Nanobody variants against Caenorhabditis elegans OIG-4

The target is the immunoglobulin domain-containing protein OIG-4 of Caenorhabditis elegans, and the binder is a nanobody. Both chains are numbered sequentially, without an antibody numbering scheme. All structures and binding outcomes here are computed rather than measured.

Target sequence: RGGRRGGKGKGKSNLQFAQVAEFSLVQTVLSDNRSAQIITGSHFSQTYRLGYKLLIICKARGDPRPTIKWYKEGAEIQPKASIHYYEKPIENDTIWSKLEVDPATMGDQGVYACVANNPHGVMAKNFKAEYTY

Starting nanobody: QWQLVESGGGLVQAGGSLRLSCTASGRISRIYDMGWYRQTAGNEREWVAFIRSDGQTDYADSVKGRFTISRDNAKNTVYLQMNSLKPEDTAVYYCARLDFRSGLGFWDRYWGQGTPVTVSS

Structure prediction before any mutation:
């Protein structure tokens, strides 16, 4: 059985950081100016009505162009009939992405995240979705 | 918990080839983004090659056309084929995986131990 895992970049982690994800928290691991950056996004608080749409948007820039993945409560969101993804590459360095839940139900509440990633860094933005009547 | 183990480094003459491997142990239920980086003494790690979960690849300008990154999902292994090696490719090569730590609410890159590559002139 081999030696210990090496390297750095091991992020801070514990239960308190999971609780902080309920706020508008930006997580970034930067290695240089080419790092993936979320440059615009929806407001942290996302209120939706049951049976209507929940829409969350992220736009990221980096070199090479980042990818965006959507997560809910720490798990990658699986395709479903109510869940639609839209994305648009913009120029050579930018990507726009939208998560749409239509119709949105009580089970769609929770903390969502968009995660922008490229070889030089990763950035995440959280969104808290809550329904109303 | 999981580990990344690099292998395949060694001494090679300029113009030669090496194939590096990066094997992930532990959980193997998902496809992930992986990258190769290298570091020389006294310098910051520099990016070399990247393979995305959907199979798309990107390369640093300094290695484009000479290095190829690929993945074997059945073996949880990512490879870096290095051809036409130059003395300036001498470095310790590291692989890295990006993962979201669900209980932590944090994104980070997780690194292996490194495999040294020396290219003699």
């Amino acid at each position: 059985r081999g030696g210990r895992r090496g390297g750095k970049g091991k992020g801070k982690s514990n239960l308190q950081f999971a609780q902080v994800a309920e706020f508008s928290l930006v997580q970034t691991v930067l290695s240089d100016n080419r790092s993936a950056q979320i440059i615009t996004g929806s407001h942290f608080s996302q209120t939706y009505r049951l049976g209507y749409k929940l829409l969350i948007i992220c736009k990221a820039r980096g070199d090479p162009r980042p990818t965006i993945k959507w997560y809910k409560e720490g798990a990658e969101i699986q395709p479903k009939a109510s869940i639609h993804y839209y994305e648009k590459p913009i120029e050579n360095d930018t990507i726009w992405s939208k998560l749409e839940v239509d119709p949105a139900t009580m089970g769609d509440q929770g903390v969502y995240a968009c995660v922008a990633n490229n070889p030089h860094g990763v950035m995440a933005k959280n969104f808290k979705a809550e329904y109303t009547y | 918990q999981w580990q990344l183990v690099e292998s395949g480094g060694g001494l090679v003459q300029a113009g030669g080839s090496l194939r590096l491997s990066c094997t992930a142990s532990g959980r193997i239920s998902r496809i992930y983004d992986m990258g190769w980086y290298r570091q020389t003494a006294g310098n910051e790690r520099e990016w070399v090659a990247f393979i995305r979960s959907d199979g798309q690849t990107d390369y640093a300008d300094s290695v484009k056309g000479r290095f190829t990154i690929s993945r074997d999902n059945a073996k949880n292994t990512v490879y870096l084929q290095m051809n036409s090696l130059k003395p300036e490719d001498t470095a310790v090569y590291y692989c890295a995986r990006l993962d979201f730590r669900s209980g932590l609410g944090f994104w980070d890159r997780y690194w292996g131990q490194g495999t040294p590559v020396t290219v003699s002139s």

The site on the target combines strand residues, including Thr67, Lys69, Tyr71, Val115, Asn117, Asn118 and Val122, with loops carrying Pro64, Arg65, Pro119 and His120. In the starting model, the binder's framework residues Tyr37 and Trp47 and its CDR2 residue Phe50 gather around target Pro119. From CDR3, Leu98 lies against target Asn117 and Val122, and Trp107 covers target Tyr71, Val115 and Val122. Binder Asp33, Arg52, Ser53 and Arg109 supply hydrogen bonds. Each step mutates the running best, initially this design, and is compared with it.

Step 1, R101D in CDR3, is disfavored by the calculation. Binder Arg101 has no stable contact with the target, yet the aspartate variant cannot be placed reliably. The mutation reverses a charge, but the contacts do not explain the loss.

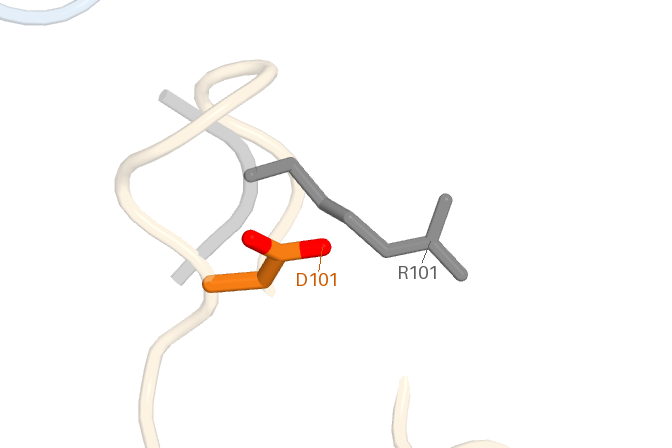
R101D in overlaid models, with the old side chain gray and the new one orange; target residues, blue in the close-ups, are too distant to appear here. In every panel, a dashed line is a polar contact in that particular model; the text goes by what most predictions agree on, which may be fewer bonds.

Step 2, R52V in CDR2, comes out far behind in the prediction. Binder Arg52 forms a hydrogen bond to the backbone of target Arg65. Valine is short and has no side-chain donor, so losing this link may be why the variant finds no dependable position on the target.

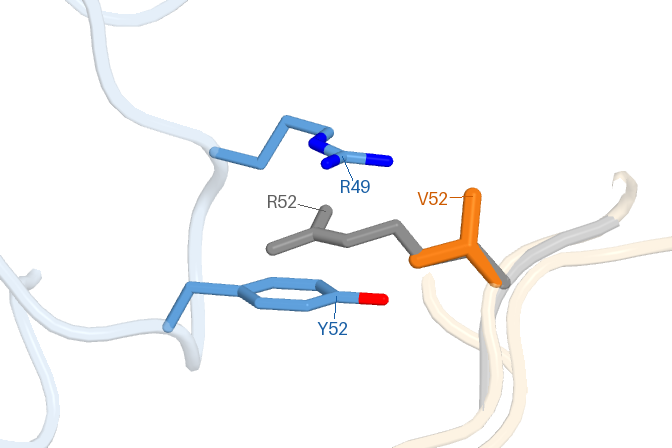
R52V in overlaid models, with target Arg49 and Tyr52.

Step 3 makes G105L in CDR3, and the predicted effect is strongly negative. Binder Gly105 only grazes target Ala18 and Gln27, and with leucine the complex becomes uncertain. The loop may need glycine's backbone freedom or lack room for a side chain.

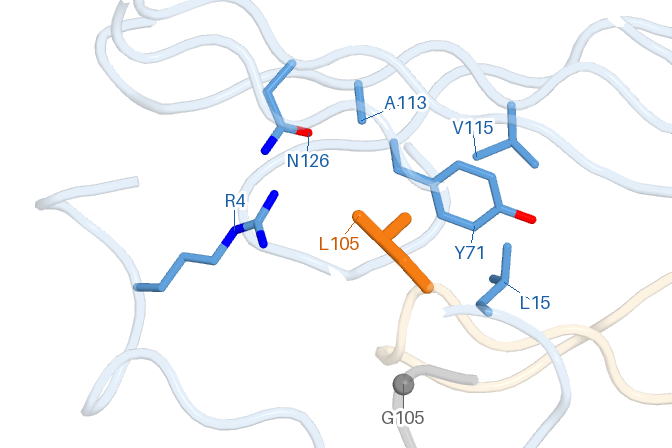
G105L in overlaid models, with target residues including Leu15, Tyr71 and Val115.

Step 4, R52D+S102T+F106L+D108H, is heavily disfavored. Before mutation, binder Arg52 bonds to the target backbone, Ser102 rests against target Gly74, and Phe106 and Asp108 brush target Gln27 and Gly11, respectively. No reliable arrangement emerges afterward. Removing Arg52 could be enough, given step 2, but the four effects cannot be separated.

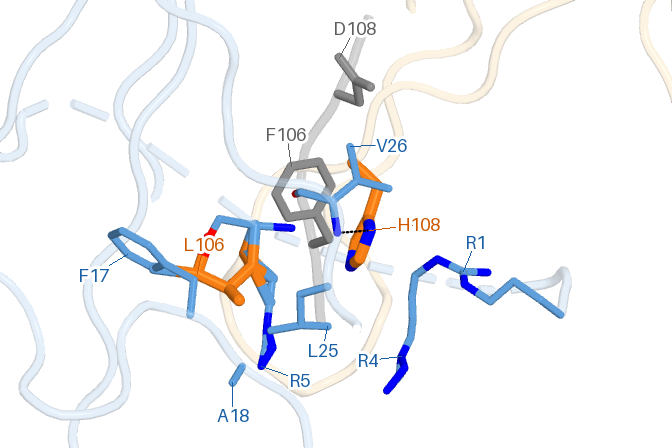
F106L and D108H, with target residues including Arg4, Phe17 and Val26.

In step 5, the CDR3 mutation D108Q falls far behind in the prediction. Binder Asp108 has only a marginal contact with target Gly11, but exchanging it for a longer, neutral amide leaves the binding mode unresolved. So slight a contact does not account for so large a loss.

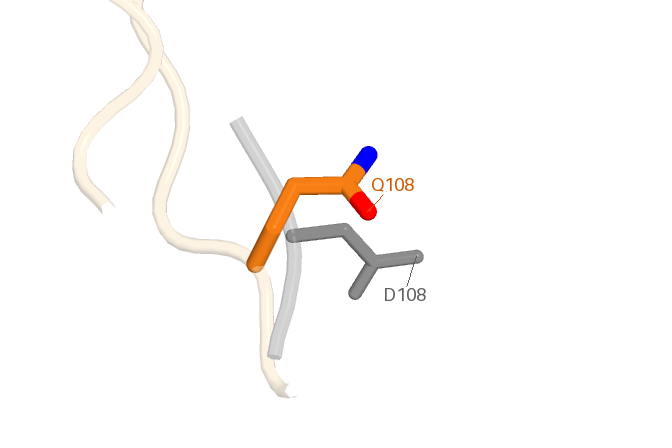
D108Q in overlaid models, with no target residue near enough to draw.

Step 6 combines D33Q+S53D+W107M+R109S, with a large negative predicted effect. Binder Asp33, Ser53 and Arg109 originally form hydrogen bonds to target Asn117, Lys69 and the Pro119 backbone, respectively, while Trp107 covers the hydrophobic patch around target Val115. The variant has no trustworthy placement. Polar links and a large aromatic surface change together across all three CDRs, so no single mutation can be blamed.

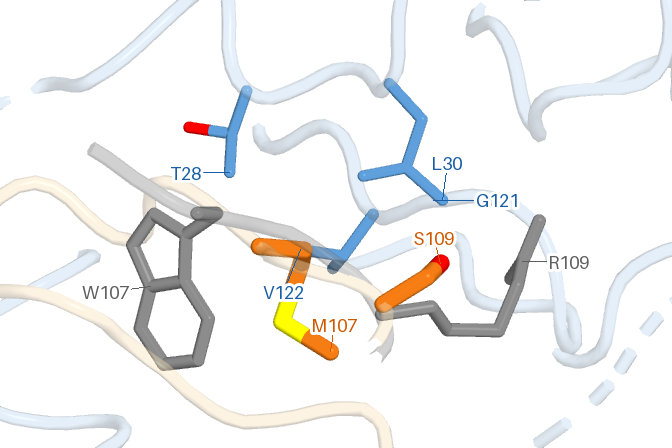
W107M and R109S in overlaid models, with target Thr28, Leu30, Gly121 and Val122.

Step 7, D58I+F106L+W107L+R109L, is strongly disfavored by the calculation. It replaces binder Asp58, which lies against target Pro64, along with the peripheral Phe106, the Trp107 ring and the Arg109 donor. The resulting complex is poorly defined. Aliphatic side chains apparently do not substitute for this set as a whole, and the starting design remains the running best.

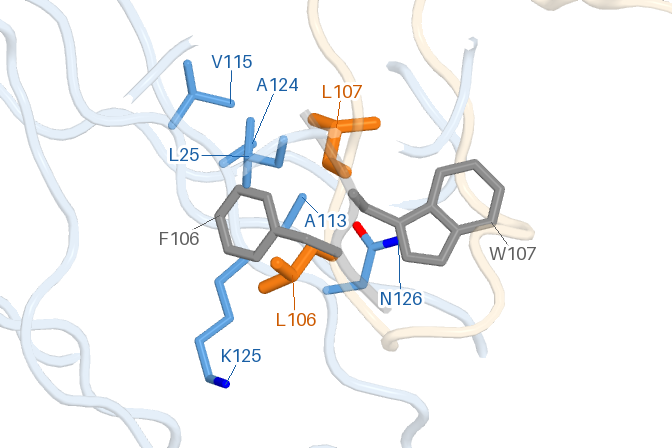
W107L and F106L in overlaid models, with target residues including Leu25, Val115 and Ala124.

Step 8, F106L alone, comes out ahead in the prediction and becomes the running best. Binder Phe106 skims target Gln27, whereas Leu106 makes similarly faint contact with target Arg4 and Val26, and the nanobody shifts on the site. The direct contacts do not explain the gain, although a smaller side chain may let CDR3 settle better. The result also suggests that the losses in steps 4 and 7 arise from the accompanying mutations.

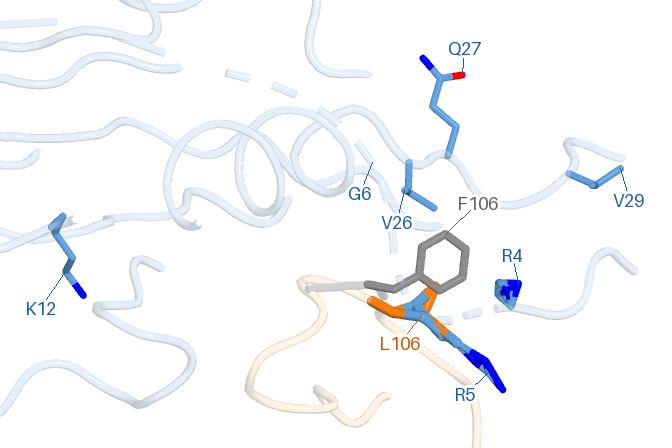
F106L, with target residues including Arg4, Val26 and Gln27.

Step 9 introduces I31V+M34A+R52F+S102T and comes out far behind. In the running best, binder Ile31 just reaches target Lys69, and Met34 and Ser102 have no persistent target contact. Arg52 both bonds to the target Arg65 backbone and leans on target Thr67. The variant cannot be positioned with confidence. Phenylalanine's inability to keep that bond is a plausible cause, though shortening Met34 could also disturb the nanobody's core.

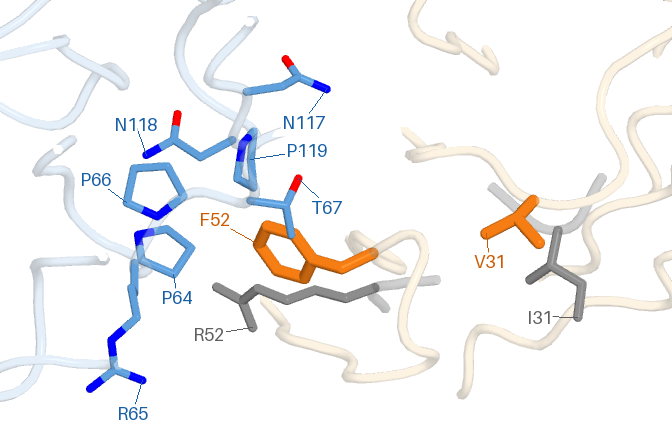
R52F and I31V, with target residues including Arg65, Thr67 and Asn117.

For step 10, D58G+S102T+D108H+R109F, the predicted effect is strongly negative. Binder Asp58 sits against target Pro64, and Arg109 now forms hydrogen bonds to target Asn117 and the Asn118 backbone; the other two positions make no lasting contact. Glycine removes a packing side chain and phenylalanine removes a donor. The model gives no clear binding mode, and the responsible mutation is not isolated.

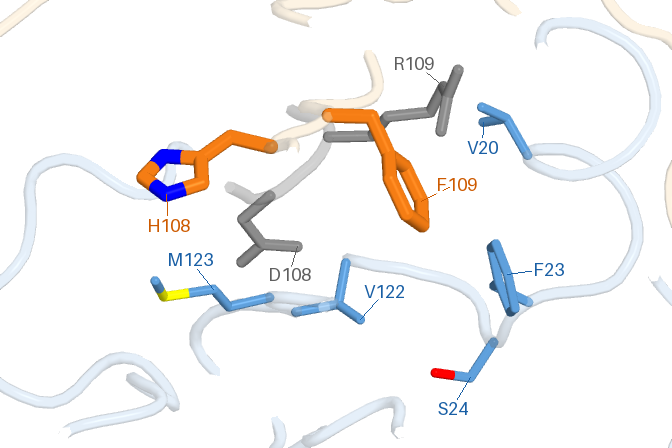
R109F and D108H in overlaid models, with target residues including Phe23, Val122 and Met123.

Step 11 applies G105L next to the retained Leu106 and is heavily disfavored. Binder Gly105 here lightly contacts target Arg5, Gly6 and Phe23, and leucine again leaves the placement uncertain. The same result in two backgrounds strengthens the inference that this position needs a small or flexible residue.

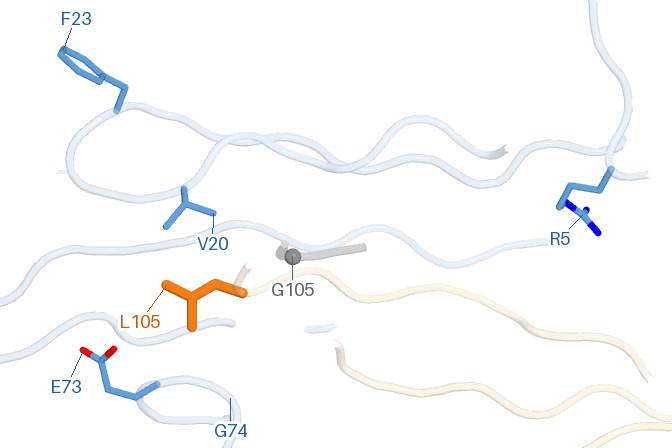
G105L, with target residues including Arg5, Val20 and Phe23.

Step 12, W107F in CDR3, finishes far behind in the prediction. Binder Trp107 lies on target Tyr71 and Val115, whereas phenylalanine contacts Val115, Val122 and Ala124 in a shifted complex. Binder Phe100 picks up target Tyr71, binder Leu4 forms a backbone hydrogen bond with target Gly3, and binder Val5 meets target Gly2. However, binder Arg52 loses its bond to the target Arg65 backbone. The larger indole may hold the nanobody in a position that also suits CDR2, and the new contacts evidently do not compensate.

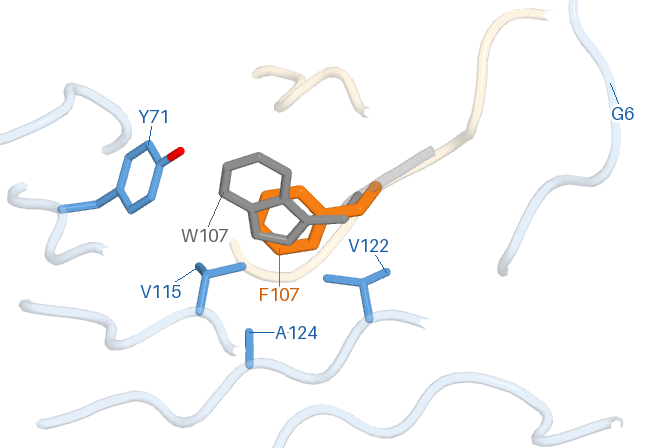
W107F, with target Gly6, Tyr71, Val115, Val122 and Ala124.

Step 13, Q56S+D99A+R101D+S102T, is favored by the calculation, and all four mutations are carried forward. None of the original residues contacts the target steadily. Afterward, binder Ser56 in CDR2 forms a hydrogen bond to target Arg65, while the three CDR3 positions still lack stable contacts. The nanobody shifts, bringing its Arg52 against target Arg65, which adds packing but puts two positive charges close together.

The new bond may help, as may a change in CDR3 shape, but no mutation can be credited alone. R101D is disfavored by itself in step 1, so it is either outweighed here or behaves differently among its new neighbors, perhaps because D99A removes a nearby negative charge.

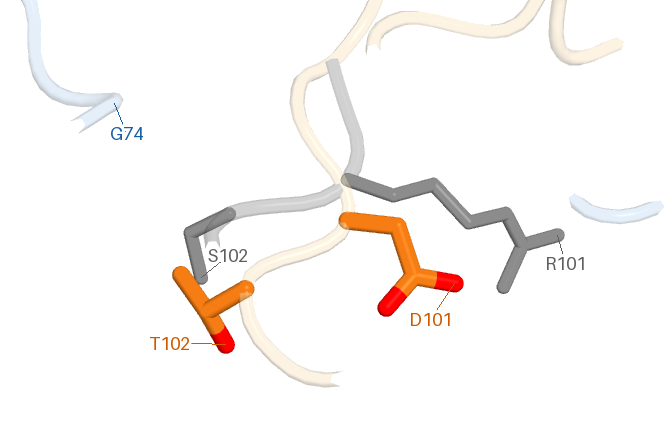
S102T and R101D, with target Gly74.

Step 14 makes R52W, and the predicted effect is large and negative. The binder's arginine bonds to the target Arg65 backbone and lies along Arg65 and Thr67. Tryptophan instead spreads over target Pro64, Thr67, Asn117, Asn118 and Pro119, without the bond and with the nanobody in a different orientation. Together with R52V, this suggests that arginine's reach and hydrogen bonding matter more than hydrophobic bulk, even beside a like charge.

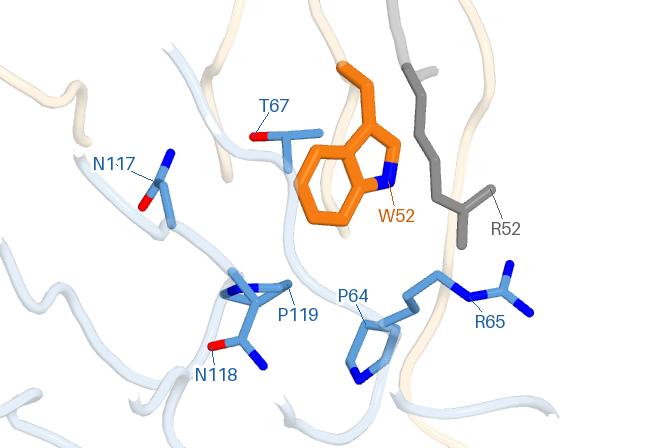
R52W, with target residues including Pro64, Arg65, Thr67 and Pro119.

Step 15, D108M, comes out ahead and joins the running best. Binder Asp108 by this stage forms a hydrogen bond to target Ser13, which methionine only brushes. The nanobody shifts, and its CDR1 residue Arg30 gains packing and a salt bridge with target Glu76. The benefit may therefore be indirect. Removing the charge is not a sufficient explanation, since neutral glutamine is strongly disfavored in step 5, albeit in a different background.

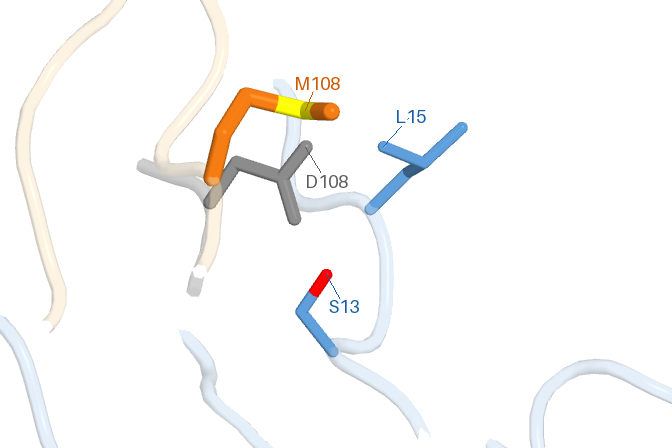
D108M, with target Ser13 and Leu15.

Step 16, R109P, comes out about level in the prediction and is not retained. Binder Arg109 bonds to target Asn117 and the Asn118 backbone, while proline makes no stable contact. As the complex shifts, binder Asp33 also loses its bond to target Asn117, and Phe50 exchanges target Asn118 for Pro64. Binder Leu98 and Ala99 gain contacts with target Pro119 and Asn117, respectively, and binder Asp54 moves away from the like-charged target Glu87. New packing and reduced repulsion may offset the lost bonds.

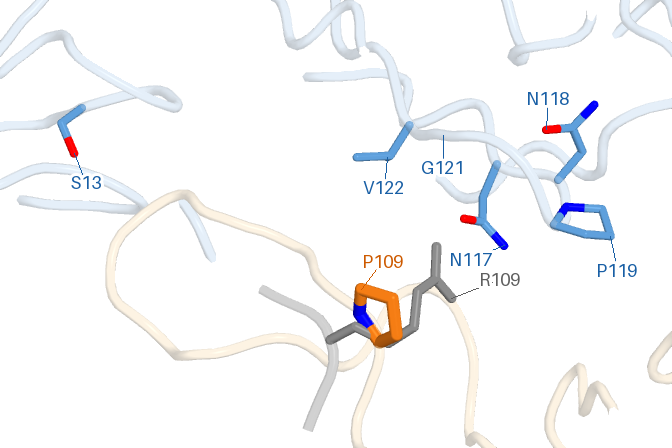
R109P, with target residues including Asn117, Asn118 and Pro119.

Step 17, S56Y in CDR2, is strongly disfavored by the calculation. Binder Ser56 now has only a glancing contact with target Arg65, and the tyrosine variant has no well-defined position. Since little direct contact is at stake, crowding by the aromatic ring is a possible cause, though the contacts do not establish it.

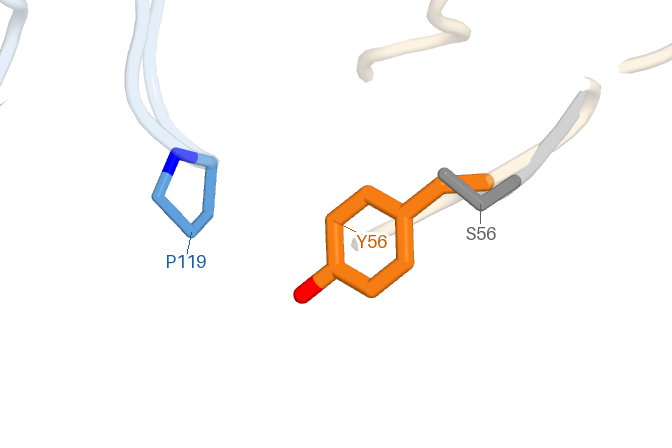
S56Y in overlaid models, with target Pro119.

Step 18, D58F in CDR2, falls far behind in the prediction. Binder Asp58 rests against target Pro64, whereas phenylalanine has no steady partner and the nanobody adopts a different orientation. Aromatic rings often stack well on proline, but this one may be too large for the space available.

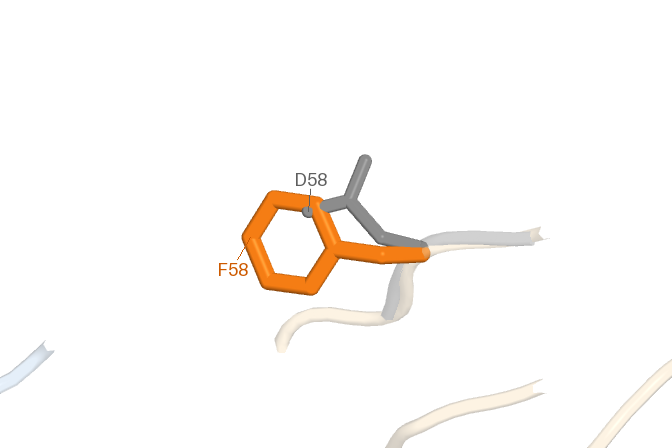
D58F in overlaid models, with no target residue within drawing range.

The overall best is the design from step 15, which carries Q56S+D99A+R101D+S102T+F106L+D108M. It comes out far ahead of the start in the prediction, and its interface is modelled with confidence.

Final nanobody: QWQLVESGGGLVQAGGSLRLSCTASGRISRIYDMGWYRQTAGNEREWVAFIRSDGSTDYADSVKGRFTISRDNAKNTVYLQMNSLKPEDTAVYYCARLAFDTGLGLWMRYWGQGTPVTVSS

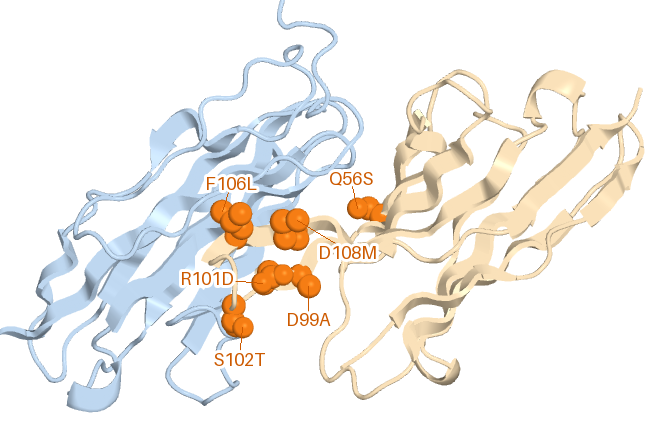
The whole final complex, with the target pale blue, the binder pale orange and side chains that differ from the start as orange spheres.

Against this target, the predictions favor a binder that covers two nonpolar features. Binder Tyr37, Trp47 and Phe50 surround the target's Pro119 loop with aromatic rings, although no step varies them. Binder Trp107, with Leu98 beside it, covers the strand patch of target Tyr71, Val115 and Val122, and even phenylalanine is a poor replacement for that tryptophan. Among the polar contacts, the best supported is binder Arg52, a long donor that reaches the target Arg65 backbone. Binder Asp33 bonds to target Thr67 and Asn117, and binder Arg30 pairs with target Glu76. The bonds made by binder Arg109 appear exchangeable for packing elsewhere.

At the binder's periphery, the predictions favor glycine at 105, leucine at 106, methionine at 108 and aspartate at 58, with Ser56, Ala99, Asp101 and Thr102 supported as a group. They disfavor aromatic substitutions at 52, 56 and 58, leucine at 105, glutamine at 108 in the starting background, and replacing several central contacts at once. The favored changes all lie around the edge of the interface and leave its aromatic core and Arg52 in place.